# A minibinder at the tryptophan site of Peptidase M15

A tryptophan on one helix of the target, Peptidase M15 from Selenomonadaceae, marks the middle of this binding site. Around it lie a tyrosine, several glutamates, a loop bearing an arginine, and a patch of strand residues. All structures and binding outcomes described here are computational predictions, not measurements.

Target sequence: MGSRYFSDYELECHGDGCCNGGVDKINPILLQKLDQLREMVGGALELSCAYRCPVHNEEVGGVPNSQHVLGNGADVQTPNYRWCSTPEELAWYCEKVGFDAIGIYDWGCHVDVRDNGESPNYYRW

Starting binder sequence: QYKGFKSDEDAFAFKLKLVEDAKKNGKIEEAIEYFENLVRNLYLFATEDLFKKFYKKALKIIQ

Predicted complex (target, then binder):
Amino acid sequence: MGSRYFSDYELECHGDGCCNGGVDKINPILLQKLDQLREMVGGALELSCAYRCPVHNEEVGGVPNSQHVLGNGADVQTPNYRWCSTPEELAWYCEKVGFDAIGIYDWGCHVDVRDNGESPNYYRW
Amino acid sequence: QYKGFKSDEDAFAFKLKLVEDAKKNGKIEEAIEYFENLVRNLYLFATEDLFKKFYKKALKIIQ
């Protein structure tokens, strides 16, 4: 198990028969920062996506060399806590963790460690 | 453009508003939860000046 809070099932590729799950391809720095995010928020978080193999990534319309394919990225759903219930609030916690990249969407936040955790908060959209 | 808070001060102000609104509407359990979250985040992330500013305001709101 590569994460304290997130199961292999949550982290693995969700494609149908396209790979063996790929959790071993996930950057451990991403996992460390996801665990930190969970701790800072103070409640369980759900991922809609973490690792995507190249086959599944193409099926869902992902860009070639997506950070999800590289094992650096995760899509975190906005939780429904009184203290964290909007994508902007979730993003603030992501900023405190210091992912290299944070993208804000209506469903939550994409986060990634494209610079291996060395460029905290540098890429934001 | 990035839709996140412009600064920690804006994030703390947002959280303080949650305490204030919950208390004003008689939702005491919610106000306490918002208060505890704000104080935790002030302890972890605030500068000394922001901590003093927001902690004092939050205490005046909560009983």

The 63-residue binder meets the site with an N-terminal loop and two helices. Each step mutates the parent, meaning the best design up to that point, and is compared with it. Mutations are always in the binder.

## Charged residues facing the target's Trp92 and Arg82

Step 1. Introducing K15T gives a large decline in predicted binding. In the parent, Lys15 on the binder's first helix lies against the target's Trp92 and hydrogen-bonds to Tyr93 and the backbone of Trp83. The variant cannot be placed on the target reliably. Threonine is probably too short to span these residues as lysine's flexible chain and terminal amine do.

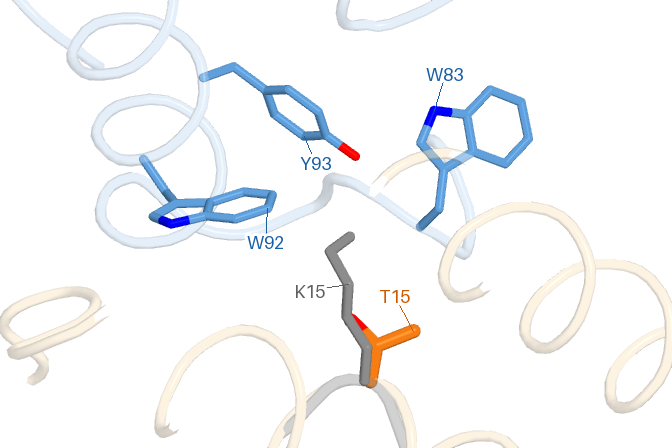
K15T beside target Trp83, Trp92 and Tyr93, with the old side chain in gray, the new one in orange and target residues in blue. These views use one predicted model apiece and draw its polar contacts as dashes; the discussion ignores those that don't recur across predictions.

Step 2. With E30T+E33Y, modelled affinity falls far below the parent's. Both glutamates sit on the binder's second helix and form salt bridges with the target's Arg82. The variant has no dependable binding geometry. Removing the negative charge around that arginine is a likely cause, although the two mutations cannot be judged separately.

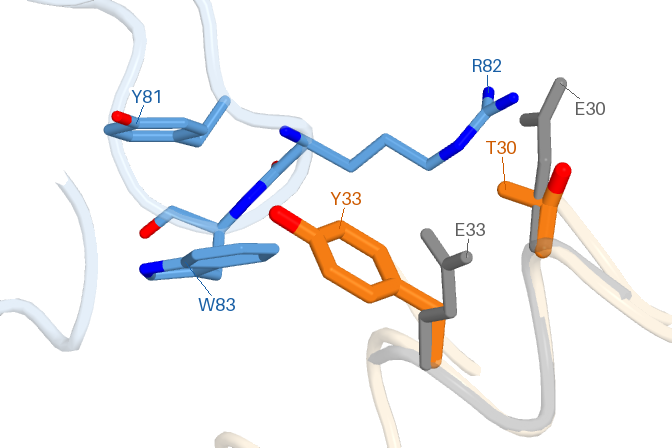
E30T+E33Y beside target Tyr81, Arg82 and Trp83.

Step 3. As a result of D8T, much of the predicted affinity is lost. Asp8, on the binder's first helix, hydrogen-bonds to the target's Trp92 and forms a salt bridge with Lys96. A carboxylate can serve both partners, whereas threonine's neutral hydroxyl cannot pair with a charge in the same way. This may be why the model finds no convincing arrangement for the complex.

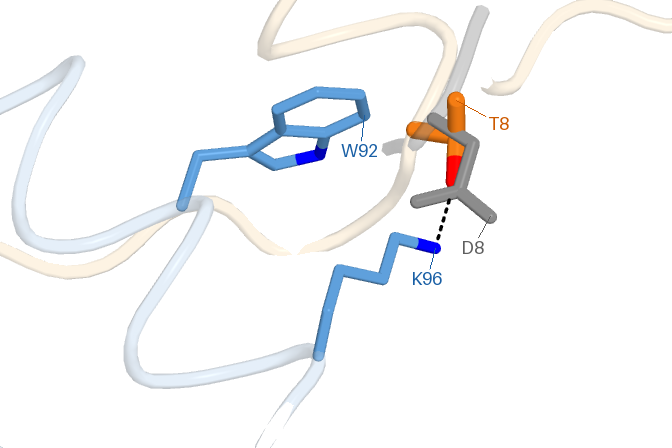
D8T beside target Trp92 and Lys96.

Step 4. For K15D, the prediction is a severe impairment. Aspartate keeps none of the lysine's contacts with the target's Trp83, Trp92 and Tyr93, and it brings a negative charge close to Glu89. The binder's Arg40 also loses its hydrogen bond to the backbone of target Glu39, and its Asn41 no longer rests against Tyr93. Repulsion may contribute, but neutral threonine also fares badly, so losing the long, basic side chain is the simpler explanation.

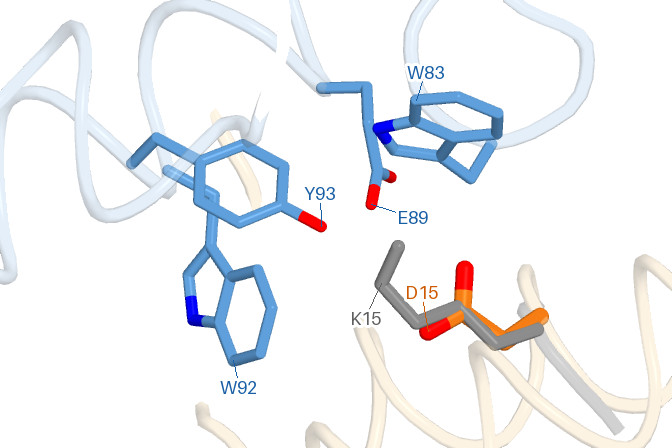
K15D beside target Trp83, Glu89, Trp92 and Tyr93.

## The target's strands, helix face and arginine loop

Step 5. Y2F is a large loss for predicted binding. Tyr2, in the binder's N-terminal loop, lies against the target's Glu95, Ile104, Arg124 and Trp125 and hydrogen-bonds to Glu95. Phenylalanine, which lacks only the hydroxyl, retains Ile104 and Arg124 but loses Glu95 and Trp125. The polar tip appears to anchor the ring in this patch.

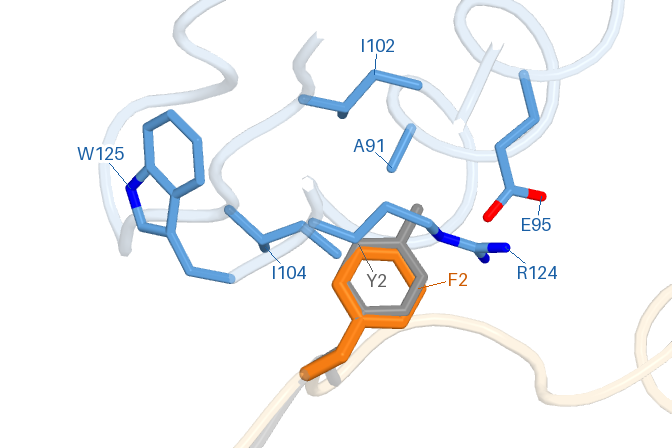
Y2F beside target Ala91, Glu95, Ile102, Ile104, Arg124 and Trp125.

Step 6. The computed binding call for A11L+F12Y is a heavy loss. Ala11 and Phe12, neighbours on the binder's first helix, both touch the target's Trp92. One mutation adds branched bulk and the other adds a hydroxyl to a nonpolar contact. The variant's placement is too uncertain to show which is responsible.

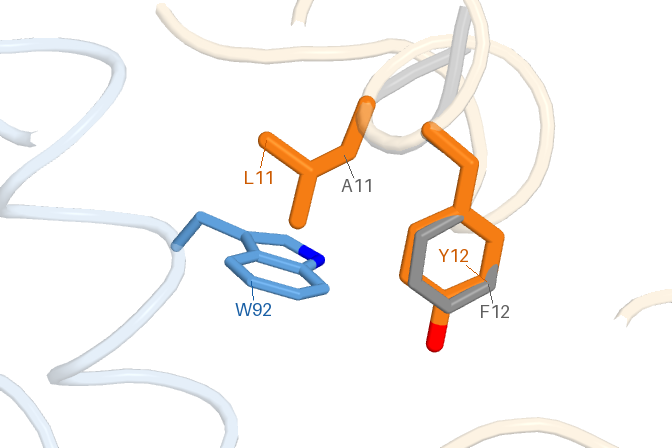
A11L+F12Y beside target Trp92.

Step 7. Introducing N41L lowers predicted binding. Asn41, on the binder's second helix, contacts the target's Trp92 and Tyr93 and hydrogen-bonds to the latter. Leucine is similar in size but has no amide, and it keeps only Trp92. The binder's Lys15 trades its Trp92 and Tyr93 contacts for a salt bridge with target Glu89, while its Arg40 loses the bond to the Glu39 backbone. The site seems to prefer a polar partner for Tyr93 here.

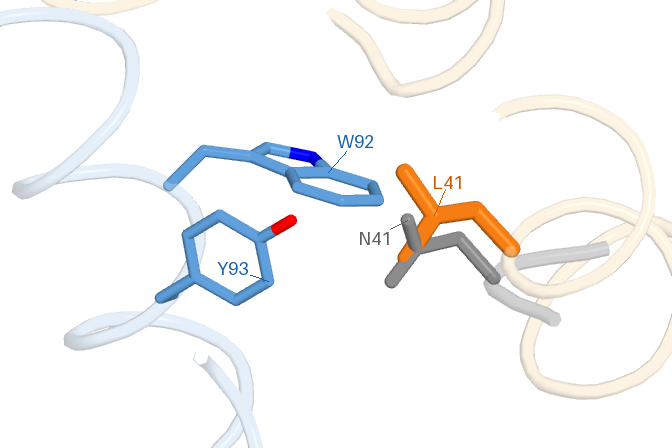
N41L beside target Trp92 and Tyr93.

Step 8. With F5K+D8W, modelled affinity is far below the parent's. Phe5, in the binder's loop, rests against the target's Glu89 and Trp92, and Asp8 bridges Trp92 and Lys96. The variant swaps a ring for a charge at one position and a charge for a large ring at the other, and it settles into no clear binding mode. Step 3 suggests that losing Asp8 could be enough, so the effect of Lys5 remains unknown.

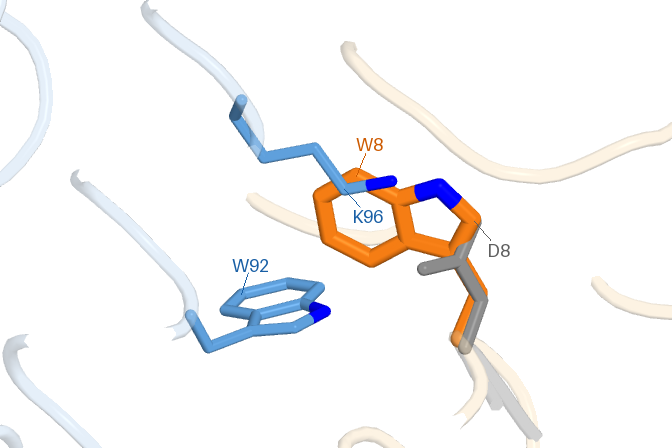
D8W beside target Trp92 and Lys96.

Step 9. As a result of E30D, predicted affinity is essentially neither gained nor lost. Aspartate is shorter than glutamate by a methylene group, yet it still touches the target's Arg82 and keeps the salt bridge. Charge seems to matter more than exact reach, perhaps because the arginine is flexible. The parent keeps Glu30.

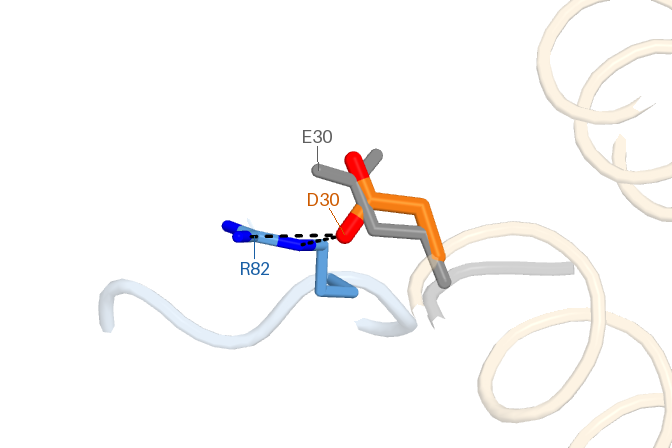
E30D beside target Arg82.

## The binder's N-terminal loop and its neighbours

Step 10. For Y2R+A11F, the prediction is an improvement. Arg2 gives up the tyrosine's contacts with the target's Glu95, Arg124 and Trp125. It instead lies along Pro87, Glu88, Ile104, Tyr105 and Asp106, forming salt bridges with both acids. Phe11 keeps alanine's contact with Trp92 and adds Glu89. Elsewhere in the binder, Phe5 gains contact with target Glu88, and Lys15 exchanges Trp92 and Tyr93 for a salt bridge with Glu89.

Like tyrosine, and unlike phenylalanine, arginine offers a polar tip to a target carboxylate. That is a plausible source of the gain, but neither mutation is tested alone. Both are carried into the new parent.

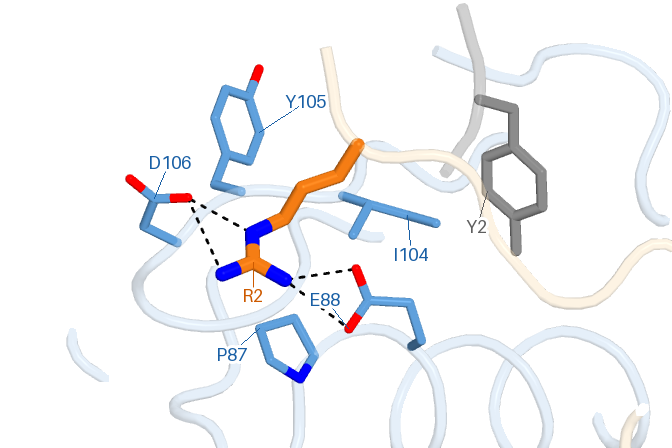
Y2R beside target Pro87, Glu88, Ile104, Tyr105 and Asp106.

Step 11. F5N+E33W is a large loss for predicted binding. In this parent, Phe5 lies against the target's Glu88 and Glu89, and Glu33 pairs with Arg82. Asparagine offers much less surface than phenylalanine, and tryptophan cannot form a salt bridge. With no trustworthy model of the complex, either change could be responsible.

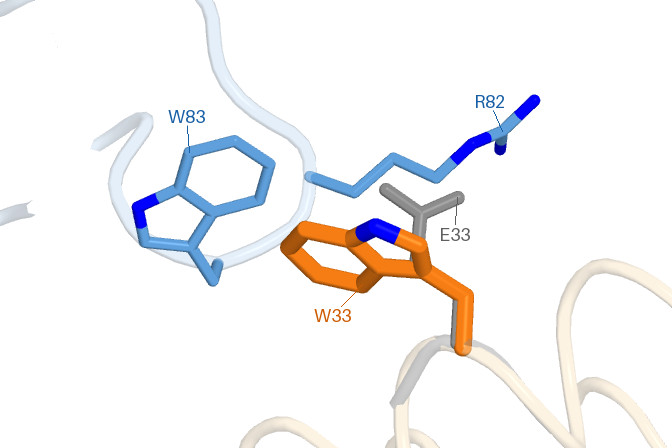
E33W beside target Arg82 and Trp83.

Step 12. The computed call for F5H is a large loss. Histidine keeps a flat ring where Phe5 meets the target's Glu88 and Glu89, but that ring is smaller and more polar, and the binder no longer finds a well-defined position. Together with the lysine and asparagine variants, this suggests that position 5 needs a large nonpolar side chain, even beside acidic residues.

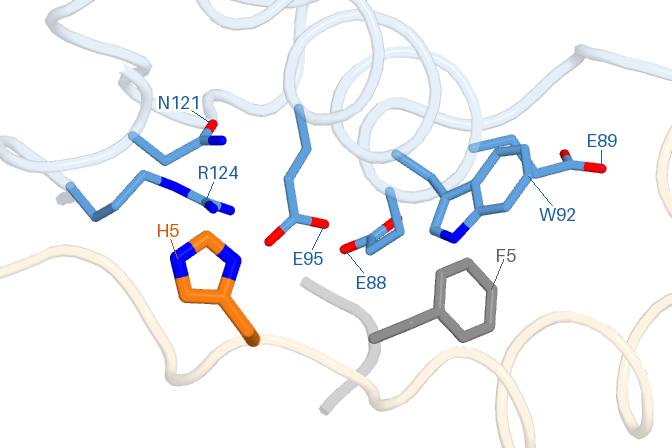
F5H beside target Glu88, Glu89, Trp92, Glu95, Asn121 and Arg124.

Step 13. Introducing G4F+F11V improves predicted binding. Gly4, in the binder's loop, only grazes the target's Glu88 and Ile104. Phe4 reaches Ala91, Glu95, Ile102, Ile104, Arg124 and Trp125, largely refilling the patch that Tyr2 occupies in the starting design. Val11 keeps contact with Trp92 but gives up Glu89. The binder's Arg2 also loses target Tyr105, and its Lys15 loses the Glu89 salt bridge.

Burying a ring among nonpolar side chains and the carbon stems of charged ones is the likeliest benefit, although the contribution of Val11 cannot be separated. Both mutations pass into the new parent.

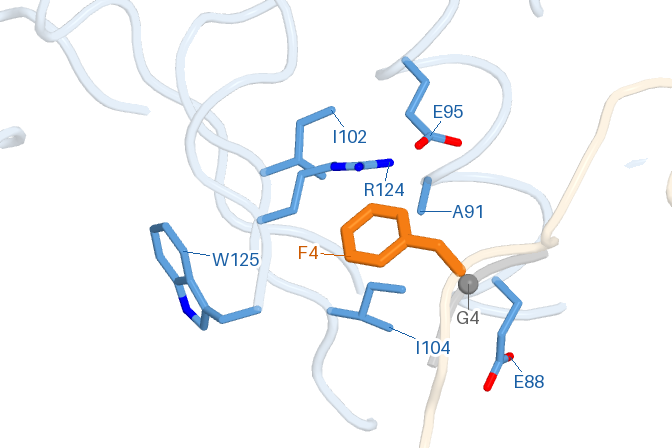
G4F beside target Glu88, Ala91, Glu95, Ile102, Ile104, Arg124 and Trp125.

## Around the target's Tyr93, Glu89 and Arg82

Step 14. With N41L, now made in the current parent, modelled affinity decreases. As in step 7, leucine keeps the target's Trp92 but loses both the contact and the hydrogen bond with Tyr93. The binder's Lys15 again pairs with target Glu89, and this time its Phe12 loses Trp92. The same result in two backgrounds strengthens the case for an amide at position 41.

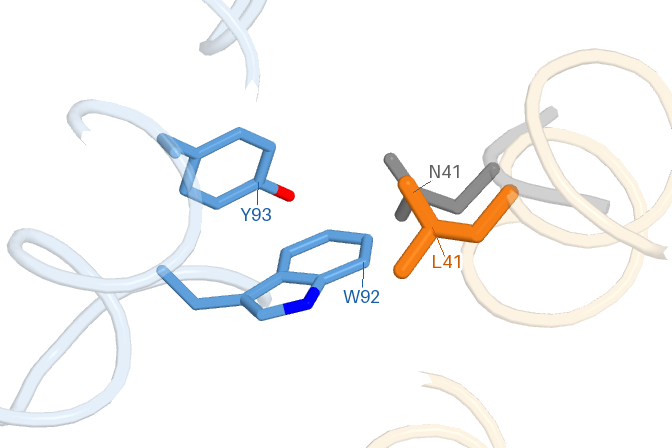
N41L beside target Trp92 and Tyr93.

Step 15. As a result of L18K, predicted affinity is gained. Leu18, on the binder's first helix, only brushes the target's Glu89, and Lys18 makes no persistent contact with the target. The contacts therefore do not explain the gain. A positive charge near Glu89, or the removal of an exposed nonpolar side chain, might help. Lys18 joins the parent.

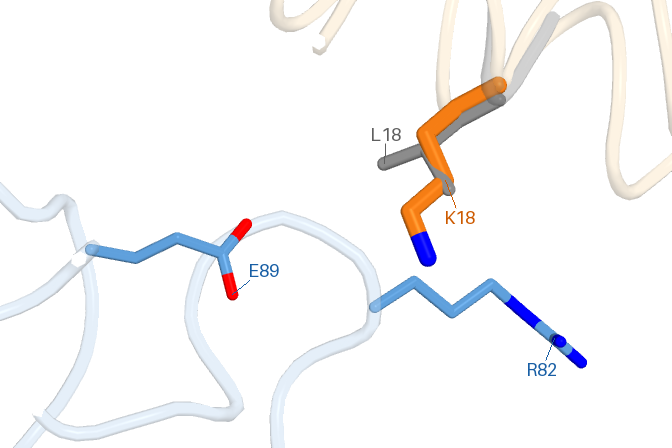
L18K beside target Arg82 and Glu89.

Step 16. For E30K+N37T, the prediction is a severe impairment. Lys30 still touches the target's Arg82, but like charges now face each other in place of the salt bridge. Thr37, also on the second helix, preserves asparagine's contact with Trp83. The binder's Lys15 loses its bond to Tyr93, both Lys15 and Lys18 pair with target Glu89, and Lys18 bonds to the Arg82 backbone. These new interactions evidently do not compensate. Charge reversal is the likelier cause, given that aspartate is tolerated at position 30, but Thr37 may contribute.

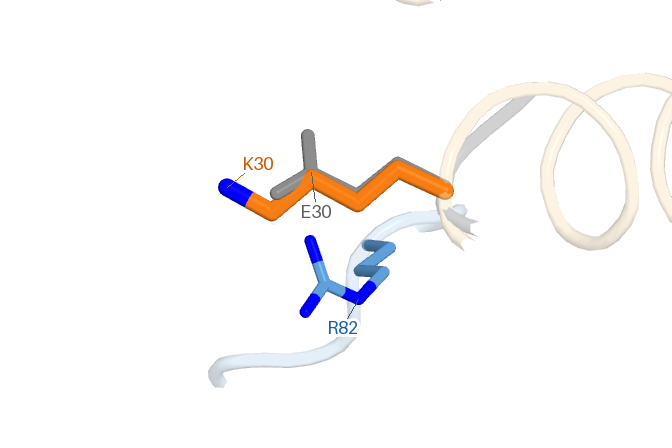
E30K beside target Arg82.

Step 17. K3Q+E33R is a loss for predicted binding. In the binder's loop, both lysine and glutamine at position 3 only skim the target's Glu88 and Ile104. Arg33 stays against Arg82 but cannot form glutamate's salt bridge. The binder's Glu30 also lies less closely against Arg82, and its Lys15 loses the bond to Tyr93. The contacts point toward position 33, though the pair does not isolate it.

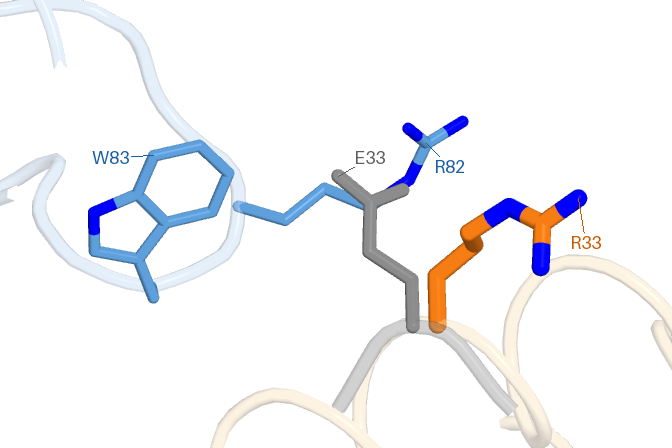
E33R beside target Arg82 and Trp83.

## The complete interface

The best design is the one from step 15, which differs from the start by Y2R+G4F+A11V+L18K. It is predicted to bind far better than the starting binder, and its interface is modelled with confidence.

Final binder sequence: QRKFFKSDEDVFAFKLKKVEDAKKNGKIEEAIEYFENLVRNLYLFATEDLFKKFYKKALKIIQ

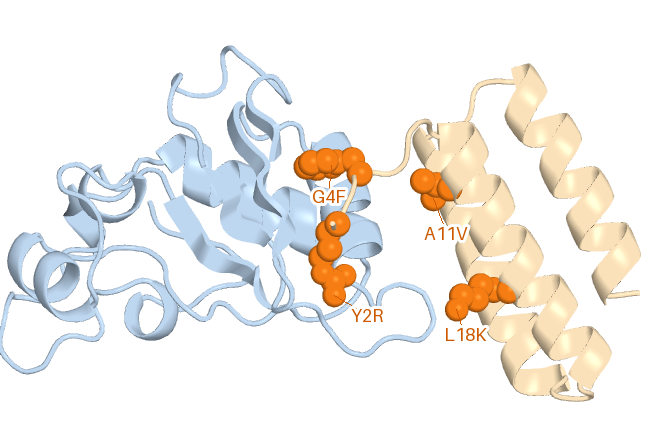
The whole final complex, with the target in pale blue, the binder in pale orange and side chains that differ from the start as orange spheres.

The predictions favor a binder that surrounds the target's Trp92 with both nonpolar and polar groups. The binder's Val11, Phe12 and Phe45 supply nonpolar contact, while Asp8 bonds to Trp92 and pairs with Lys96. A long, basic Lys15 reaches the Trp83 backbone, and the amide of Asn41 bonds to Tyr93. Position 11 varies among the successive parents and appears more permissive.

In the binder's loop, the favored arrangement is an arginine at position 2 for the target's Glu88 and Asp106, a phenylalanine at position 4 for the patch around Ile102, Ile104 and Trp125, and another at position 5 against Glu88 and Glu89. Acids at binder positions 30 and 33 suit the target's Arg82, with either glutamate or aspartate serving at 30. Lysine is preferred to leucine at position 18, for reasons that remain unclear.

The predictions disfavor short side chains at binder position 15, loss of the acid at 8, polar replacements at 5, phenylalanine at 2 and leucine at 41. On the weaker evidence of paired mutations, they also disfavor neutral or positive residues in place of the acids facing the target's Arg82.